The target is an antibiotic biosynthesis monooxygenase from Xanthomonadaceae. The site considered here spans helices and a loop near its N-terminus, a helical stretch later in the chain, and a neighbouring strand.

Target sequence: MKLDDWFGGANIVEARAKIVAILTAKPGQARALEELLRGMVAPSRAEPGNLRWDIWQDSAEPGRFVLDELYRDQAAVAAHRGTAHFQHYLAVIDTLAQRQAHVVLPFVVADLVPAPSTREPKPGDAT

The starting design is a 77-residue minibinder with no reliable placement on the target: QSLREEIAELKERMKEFVDRVKNDDDANDPADQAEYARLAQAATELRERAAGDRKLRRMAAKLMFWFFNGGNALFQQ

In silico complex, binder last:
Amino acid sequence: MKLDDWFGGANIVEARAKIVAILTAKPGQARALEELLRGMVAPSRAEPGNLRWDIWQDSAEPGRFVLDELYRDQAAVAAHRGTAHFQHYLAVIDTLAQRQAHVVLPFVVADLVPAPSTREPKPGDAT
Amino acid sequence: QSLREEIAELKERMKEFVDRVKNDDDANDPADQAEYARLAQAATELRERAAGDRKLRRMAAKLMFWFFNGGNALFQQ
């Protein structure tokens, strides 16, 4: 990844970081997957660097879930990976689901022309 | 010991860690993830200490960017 191409002057180490995970239950495992994911909610949200930990369900495939995680920064993602609840999840998740998961960072885009009120800066925006 | 020397020492520890984990059969080892988190925290603290020195702050930020991208590629989410 080319640093200057992705971050128009923002300090990337202070940027928010997300984890997006798509989890599709293996045959017969949807209830066990749901139970595992429900158990992750409270301990993940209790992490000092966690800003969001939500579960979304695919509208057409009830055994498919999407995790919407937001962390203060990438150091908080690293801390999340070291927690006991994440280690338990990682130890069992591949028996329950096919998964695709990514750590993602803010992608700089041009803002729309705002109304007279103040603009909300995006992560990675130098303003 | 100077802050520049501490950043350089942390960089070497990080490189040794990444090389070992990259060649390890078990990328999900909890001890490796805990050590990764400790190294990330150490880098965060050094960057905060470098806040008054533009060159050192940039040096620490480049190291952290490299380290986080490596960890995100090496460890499962």

All structures and outcomes here are computed, not measured, with each change judged by how a structure predictor rates the interface.

## Round 1

Problem: Phe65Ile and Gln76Lys alter the binder's third helix, where neither old residue has a definable contact. What happens?

Solution: The pair is predicted to boost binding and becomes the running best. Ile65 rests against target Leu3, Ile12 and Val13. Lys76 meets target Leu90 and forms a salt bridge with Asp94, though near positive Arg99. Either the hydrophobic packing or the charge pair could anchor the binder.

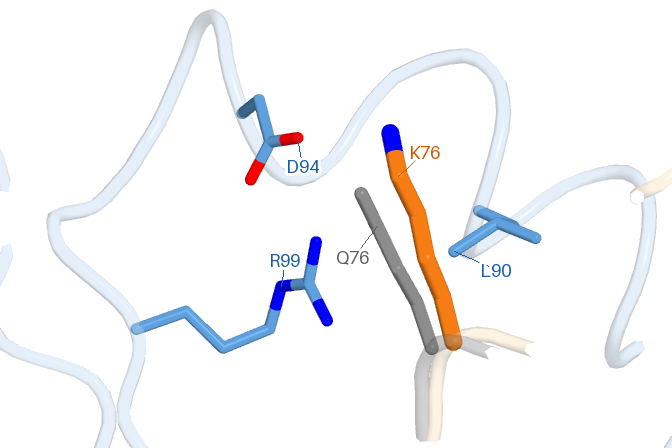
Gln76Lys, with the old side chain gray, the new one orange, and target Leu90, Asp94 and Arg99 blue. Dashes in these pictures mark polar contacts in a single prediction; a bond that most other predictions lack is treated as absent in the text.

## Round 2

Problem: Binder Pro30, in the second helix, lies against target Gln87. The binder's terminal Gln77 hydrogen-bonds to target Arg81 and Arg99 and contacts Ala101 and Val103. How do Pro30Arg and Gln77Asn fare?

Solution: They underperform in silico and are dropped. The binder's placement becomes uncertain. Asparagine may be too short for glutamine's contacts, or proline's rigidity may matter.

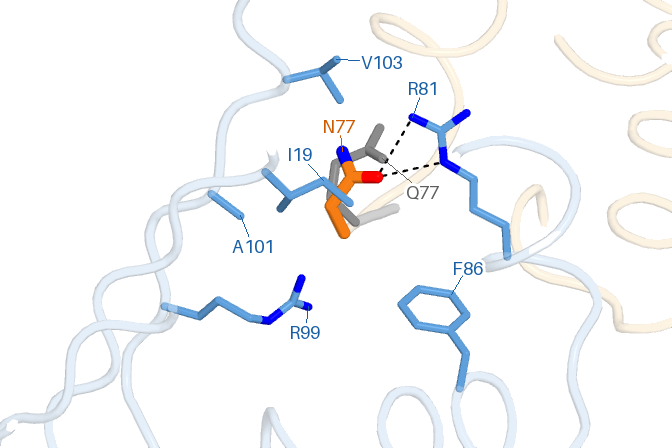
Gln77Asn near target Arg81, Arg99, Ala101 and Val103.

## Round 3

Problem: Pro30Arg and Gln77Asn return with Asn69Pro, at a third-helix position without a lasting target contact. What follows?

Solution: Predicted binding is far weaker than for the running best, and all three are discarded. No clear binding mode emerges. Proline lacks a backbone amide hydrogen and may disturb the helix in this sequence.

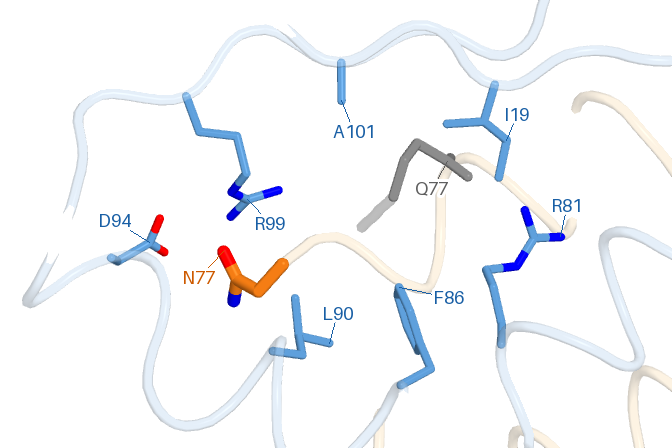
Gln77Asn with target Arg81, Asp94, Arg99 and Ala101.

## Round 4

Problem: Binder Ala34, in the second helix, has no consistent partner on the target. What does Ala34Lys do?

Solution: Predicted binding is essentially unchanged, so alanine stays. The lysine only grazes target Gly82, suggesting a position at the interface's edge.

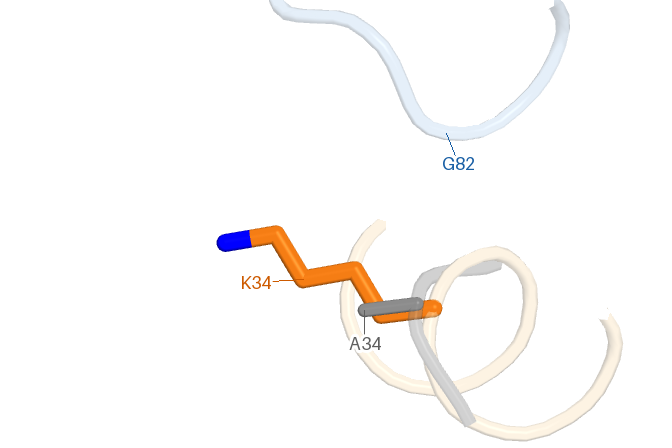
Ala34Lys beside target Gly82.

## Round 5

Problem: Binder Gln33 contacts target Arg81, binder Tyr36 meets target Ala78, and binder Ile65 covers target Leu3, Ile12 and Val13. What comes of Gln33Leu, Tyr36Lys and Ile65Gln?

Solution: The variant is predicted to bind far worse and is set aside. It has no dependable placement. Three packing residues change at once, and lysine may be repelled by target Arg81, but no single cause is isolated.

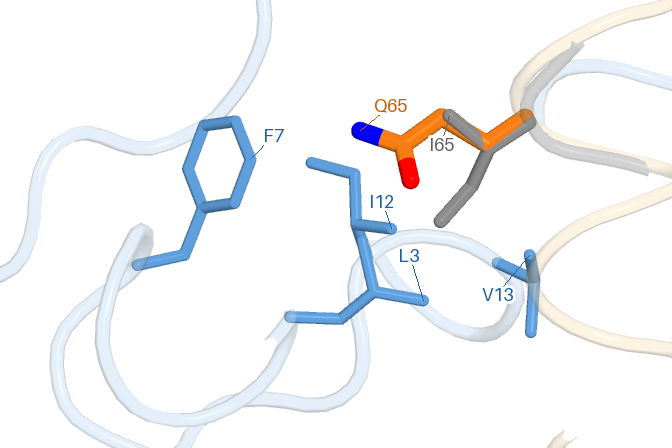
Ile65Gln with target Leu3, Phe7, Ile12 and Val13.

## Round 6

Problem: Binder Ile65 occupies that same hydrophobic patch, loop residue Asp29 has no regular partner, and third-helix Gly71 skims target Arg81. What about Asp29Asn, Ile65Asn and Gly71Met?

Solution: This trio outperforms the running best in silico and replaces it. Asn65 lightly touches target Gly9, Ala10, Ile12 and Val13, Asn29 brushes target Gln87, and Met71 makes no lasting contact. Target Arg81 gains hydrogen bonds from binder Asn28 and Gln33 while losing one from Asn72, so the benefit may come from a shifted fit.

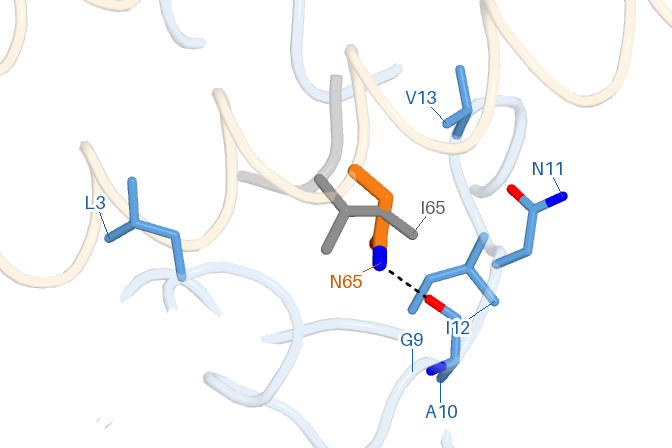
Ile65Asn among target Gly9, Ala10, Ile12 and Val13.

## Round 7

Problem: Binder Tyr36 leans on target Ala78 and Arg81. In the binder's third helix, Ala61 grazes target Val13 and Phe68 covers target Gln74 and Ala75. How do Tyr36Met, Ala61Gln and Phe68Val compare?

Solution: They are predicted to diminish binding sharply and are not kept. The binder no longer settles reliably, plausibly because two broad aromatic surfaces that fitted against small target alanines are gone.

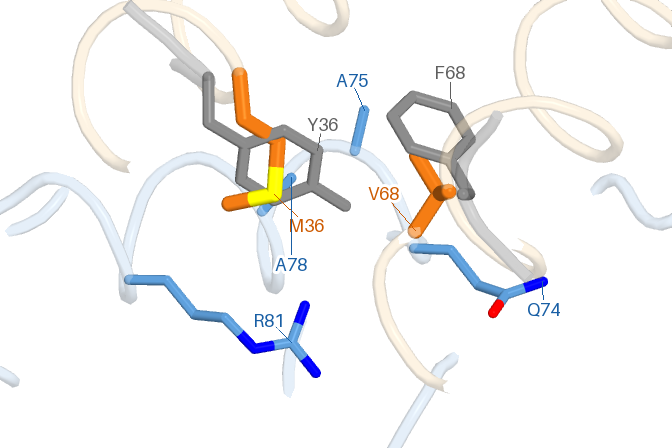
Phe68Val and Tyr36Met with target Gln74, Ala75, Ala78 and Arg81.

## Round 8

Problem: Binder Ala34 still lacks a partner, while binder Asn69 now hydrogen-bonds to target Gln74. What do Ala34Lys and Asn69Pro bring?

Solution: The design is predicted to bind more tightly, and both carry forward. Pro69 nestles against target Leu3 and Ile12, while Lys34 skims target Gly82. Since Ala34Lys alone was neutral, proline's nonpolar packing is the likelier cause. The contrast with round 3 suggests that its value depends on the surrounding sequence.

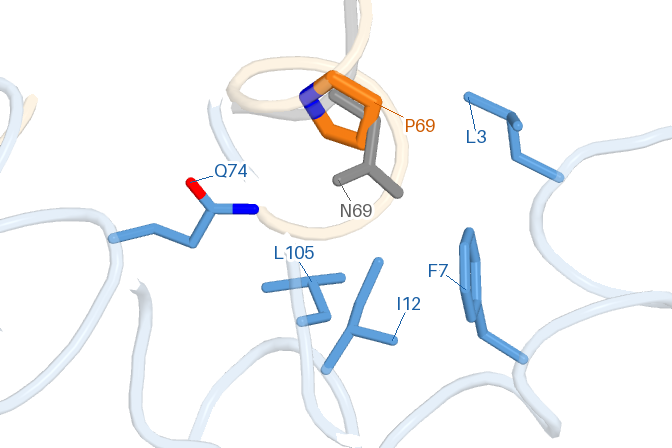
Asn69Pro near target Leu3, Ile12 and Gln74.

## Round 9

Problem: Binder loop residue Asn28 contacts target Leu90, and binder Asn65 meets target Ile12 and hydrogen-bonds to Val13's backbone. Binder Lys76 pairs with target Asp94 and bonds through its backbone to target Arg81. What follows Asn28Leu, Asn65Tyr and Lys76Gln?

Solution: The set underperforms badly in silico and is dropped. No trustworthy placement remains. Tyrosine may crowd the target's N-terminal loop, though the lost salt bridge or the leucine could also contribute.

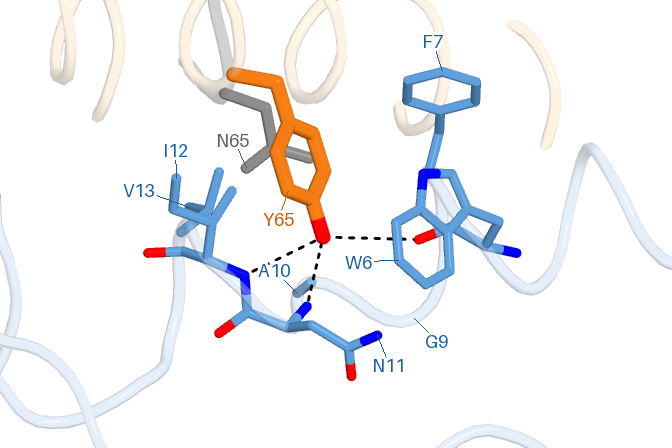
Asn65Tyr beside target Gly9, Ala10, Ile12 and Val13.

## Round 10

Problem: Binder Lys34 and Ala61 just reach target Gly82 and Val13, respectively. What is the effect of Lys34Gln and Ala61Leu?

Solution: The variant performs about equally in silico, so the running best stands. Gln34 brushes target Gly82 and Gln87. Leu61 presses against target Val13, but binder Arg47 stops doing so, perhaps an even trade.

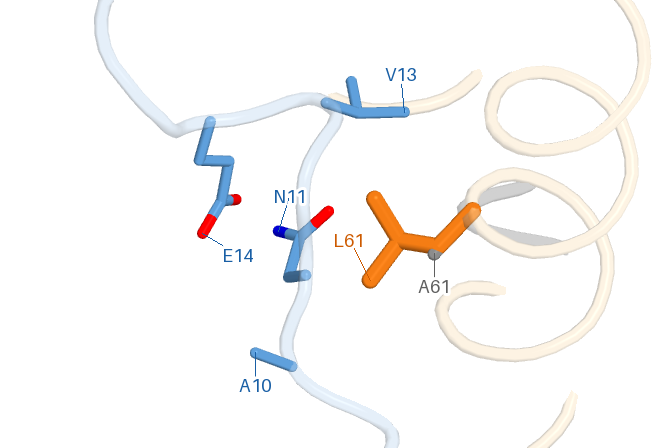
Ala61Leu near target Val13 and Glu14.

## Round 11

Problem: Binder Phe68 sits on target Gln74 and Ala75, and binder Lys76 still engages target Asp94 and Arg81. How do Phe68Trp and Lys76Asn fare?

Solution: Binding is predicted to be weaker, and neither is retained. Trp68 keeps the ring's partners and adds target Ile12, while Asn76 moves to target Ala101 and His102. Losing the salt bridge, along with hydrogen bonds from binder Asn65 and Gln77, may outweigh that packing.

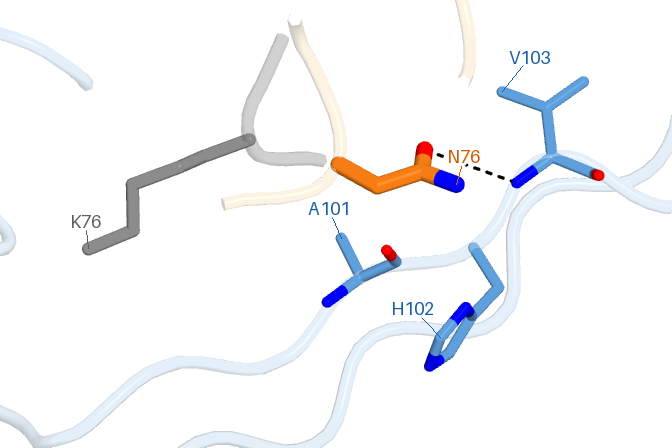
Lys76Asn with target Ala101, His102 and Val103.

## Round 12

Problem: Phe68Arg alone replaces the binder's ring over target Gln74 and Ala75. What results?

Solution: This design is predicted to bind much worse, so phenylalanine stays. The binder's position becomes unresolved. This patch probably suits a flat, nonpolar ring far better than a flexible charged chain that is costly to bury.

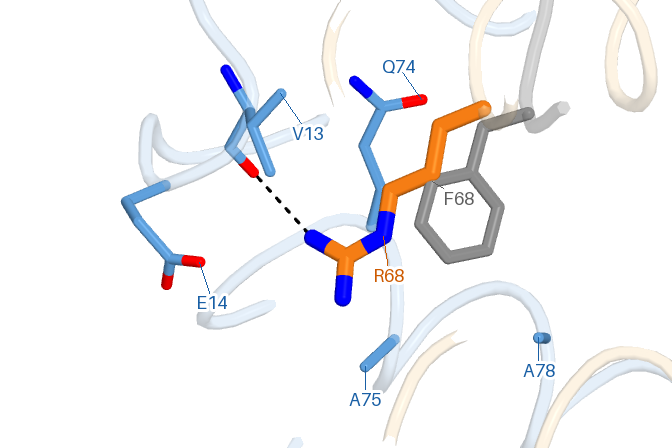
Phe68Arg near target Glu14, Gln74, Ala75 and Ala78.

## Round 13

Problem: In the binder's second helix, Asp32 has no stable contact, while Gln33 hydrogen-bonds to target Arg81 and touches Gln87. Binder Ala61 skims target Val13. What do Asp32Leu, Gln33His and Ala61Gly do?

Solution: Together they are predicted to boost binding, giving a new running best. His33 lies against target Arg81, Phe86 and Leu90, while Leu32 and Gly61 add no contacts. Binder Asn28 gains hydrogen bonds to target Asp94 and the Leu90 backbone, and binder Arg47 forms a salt bridge with target Glu14, although Lys76 loses its own. Histidine's ring may seat this region better, but its contribution is not isolated.

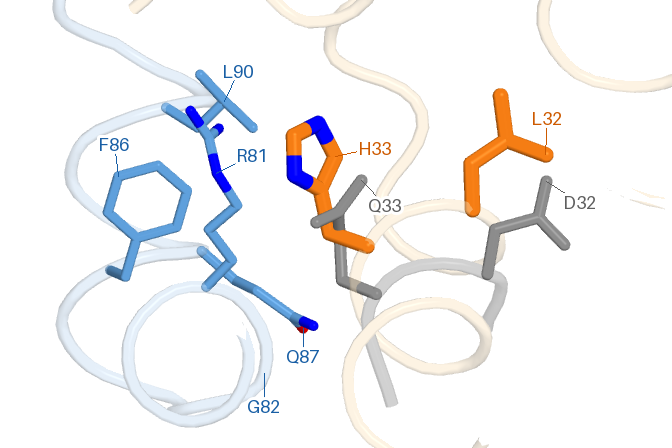
Gln33His and Asp32Leu with target Arg81, Phe86, Gln87 and Leu90.

## Round 14

Problem: Binder Lys34 grazes target Gly82 and Gln87. Binder Asn72, in the third helix, hydrogen-bonds to target Gln74 and contacts Val103. What about Lys34Glu with Asn72Val?

Solution: Much weaker binding is predicted, and the pair is rejected. Val72 still meets target Val103 but cannot supply the hydrogen bond, and Glu34 only brushes target Gln87. Binder Asn28 and Phe75 also lose contacts. Position 34's earlier tolerance points toward Asn72Val, though the negative charge could matter too.

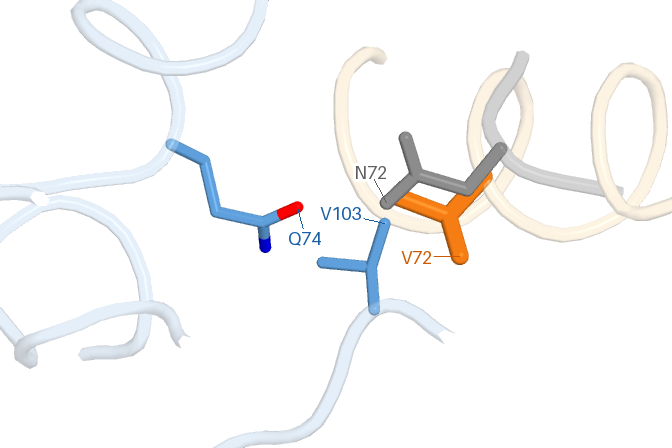
Asn72Val with target Gln74 and Val103.

## Round 15

Problem: Binder Asn28 hydrogen-bonds to target Leu90, Asp94 and Arg99. Binder Ala37 lightly touches target Ala78, Ala79 and Gly82, and binder Lys76 just reaches target Arg99. What follows Asn28Ser, Ala37Pro and Lys76Leu?

Solution: In silico, the variant greatly underperforms and is discarded. It finds no convincing placement. Serine may be too short for asparagine's network, and proline may distort the second helix.

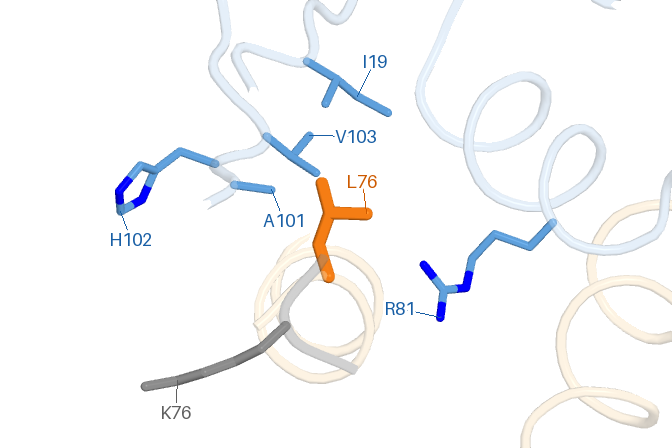
Lys76Leu near target Arg81, Ala101, His102 and Val103.

## Round 16

Problem: Binder Ala40, in the second helix, skims target Ala78. Binder Gln77 contacts target Ile19 and Ala101 and hydrogen-bonds to Arg81 and Arg99. How do Ala40Pro and Gln77Arg compare?

Solution: They are predicted to diminish binding greatly and are left behind. Pro40 adds packing against target Ala75 and Ala78, but Arg77 holds no steady contact. The target's arginines may repel it, and proline may strain the helix.

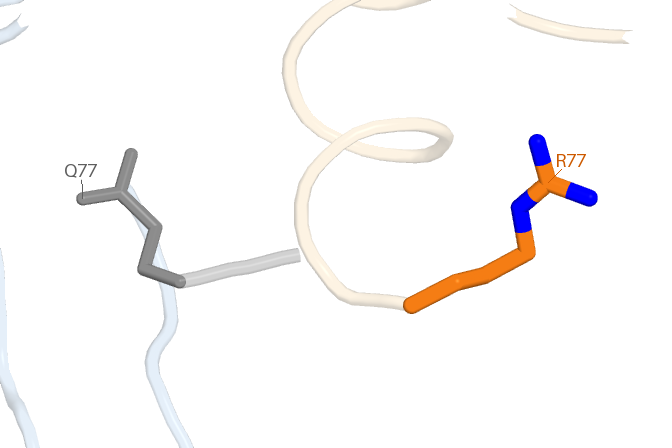
Gln77Arg, with no target residue close enough to be drawn.

## Round 17

Problem: Binder Lys76 makes only glancing contact with target Arg99. What does the charge reversal Lys76Glu do?

Solution: The design is predicted to bind better and becomes the running best. Glu76 rests against target His102 and hydrogen-bonds to it and to the backbone of target Val103. With lysine's salt bridge already gone, a hydrogen-bond acceptor probably suits this strand better.

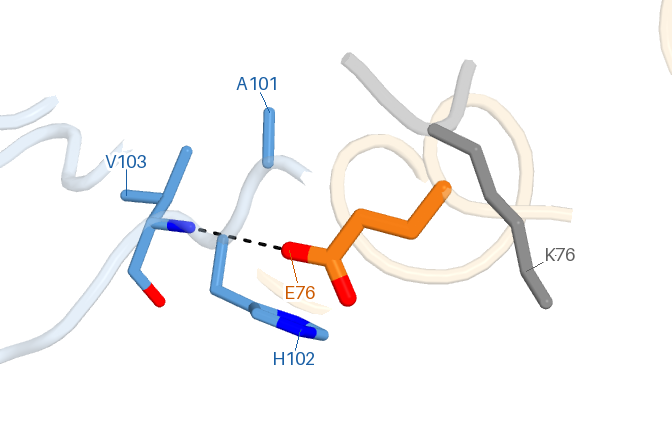
Lys76Glu beside target Ala101, His102 and Val103.

## What the target wants

The overall best design comes from round 17 and is predicted to bind far better than the start: QSLREEIAELKERMKEFVDRVKNDDDANNPALHKEYARLAQAATELRERAAGDRKLRRMAGKLMNWFFPGMNALFEQ

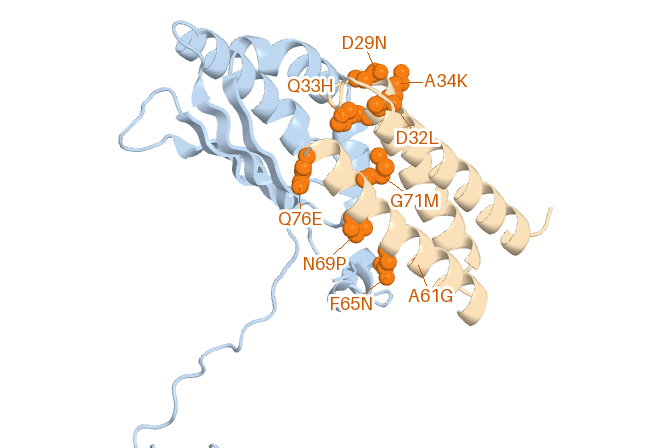
The whole complex, with the target pale blue, the binder pale orange, and side chains that differ from the start as orange spheres.

The predictions favor rings against the target's helices: binder Phe68 on target Gln74 and Ala75, binder Tyr36 on target Ala78, and binder His33 and Phe75 around target Arg81. Of these, only Phe68 is tested alone.

Around that core, they favor hydrogen-bonding side chains: Asn28 for target Asp94 and Arg99, Asn72 for target Gln74, and Glu76 for target His102 and Val103. Near the target's N-terminus, compact Asn65 bonds to the backbone of target Gly9, Met64 covers target Val13, and binder Arg47 and Arg57 pair with target Glu14. Binder positions 34 and 61 tolerate several side chains.

The predictions most clearly disfavor arginine at binder position 68. Combined changes also caution against a bulky ring at 65, valine at 72, proline at 37 or 40, and replacing Asn28, Tyr36 or Gln77, although Gln77 is not among the final design's main contacts.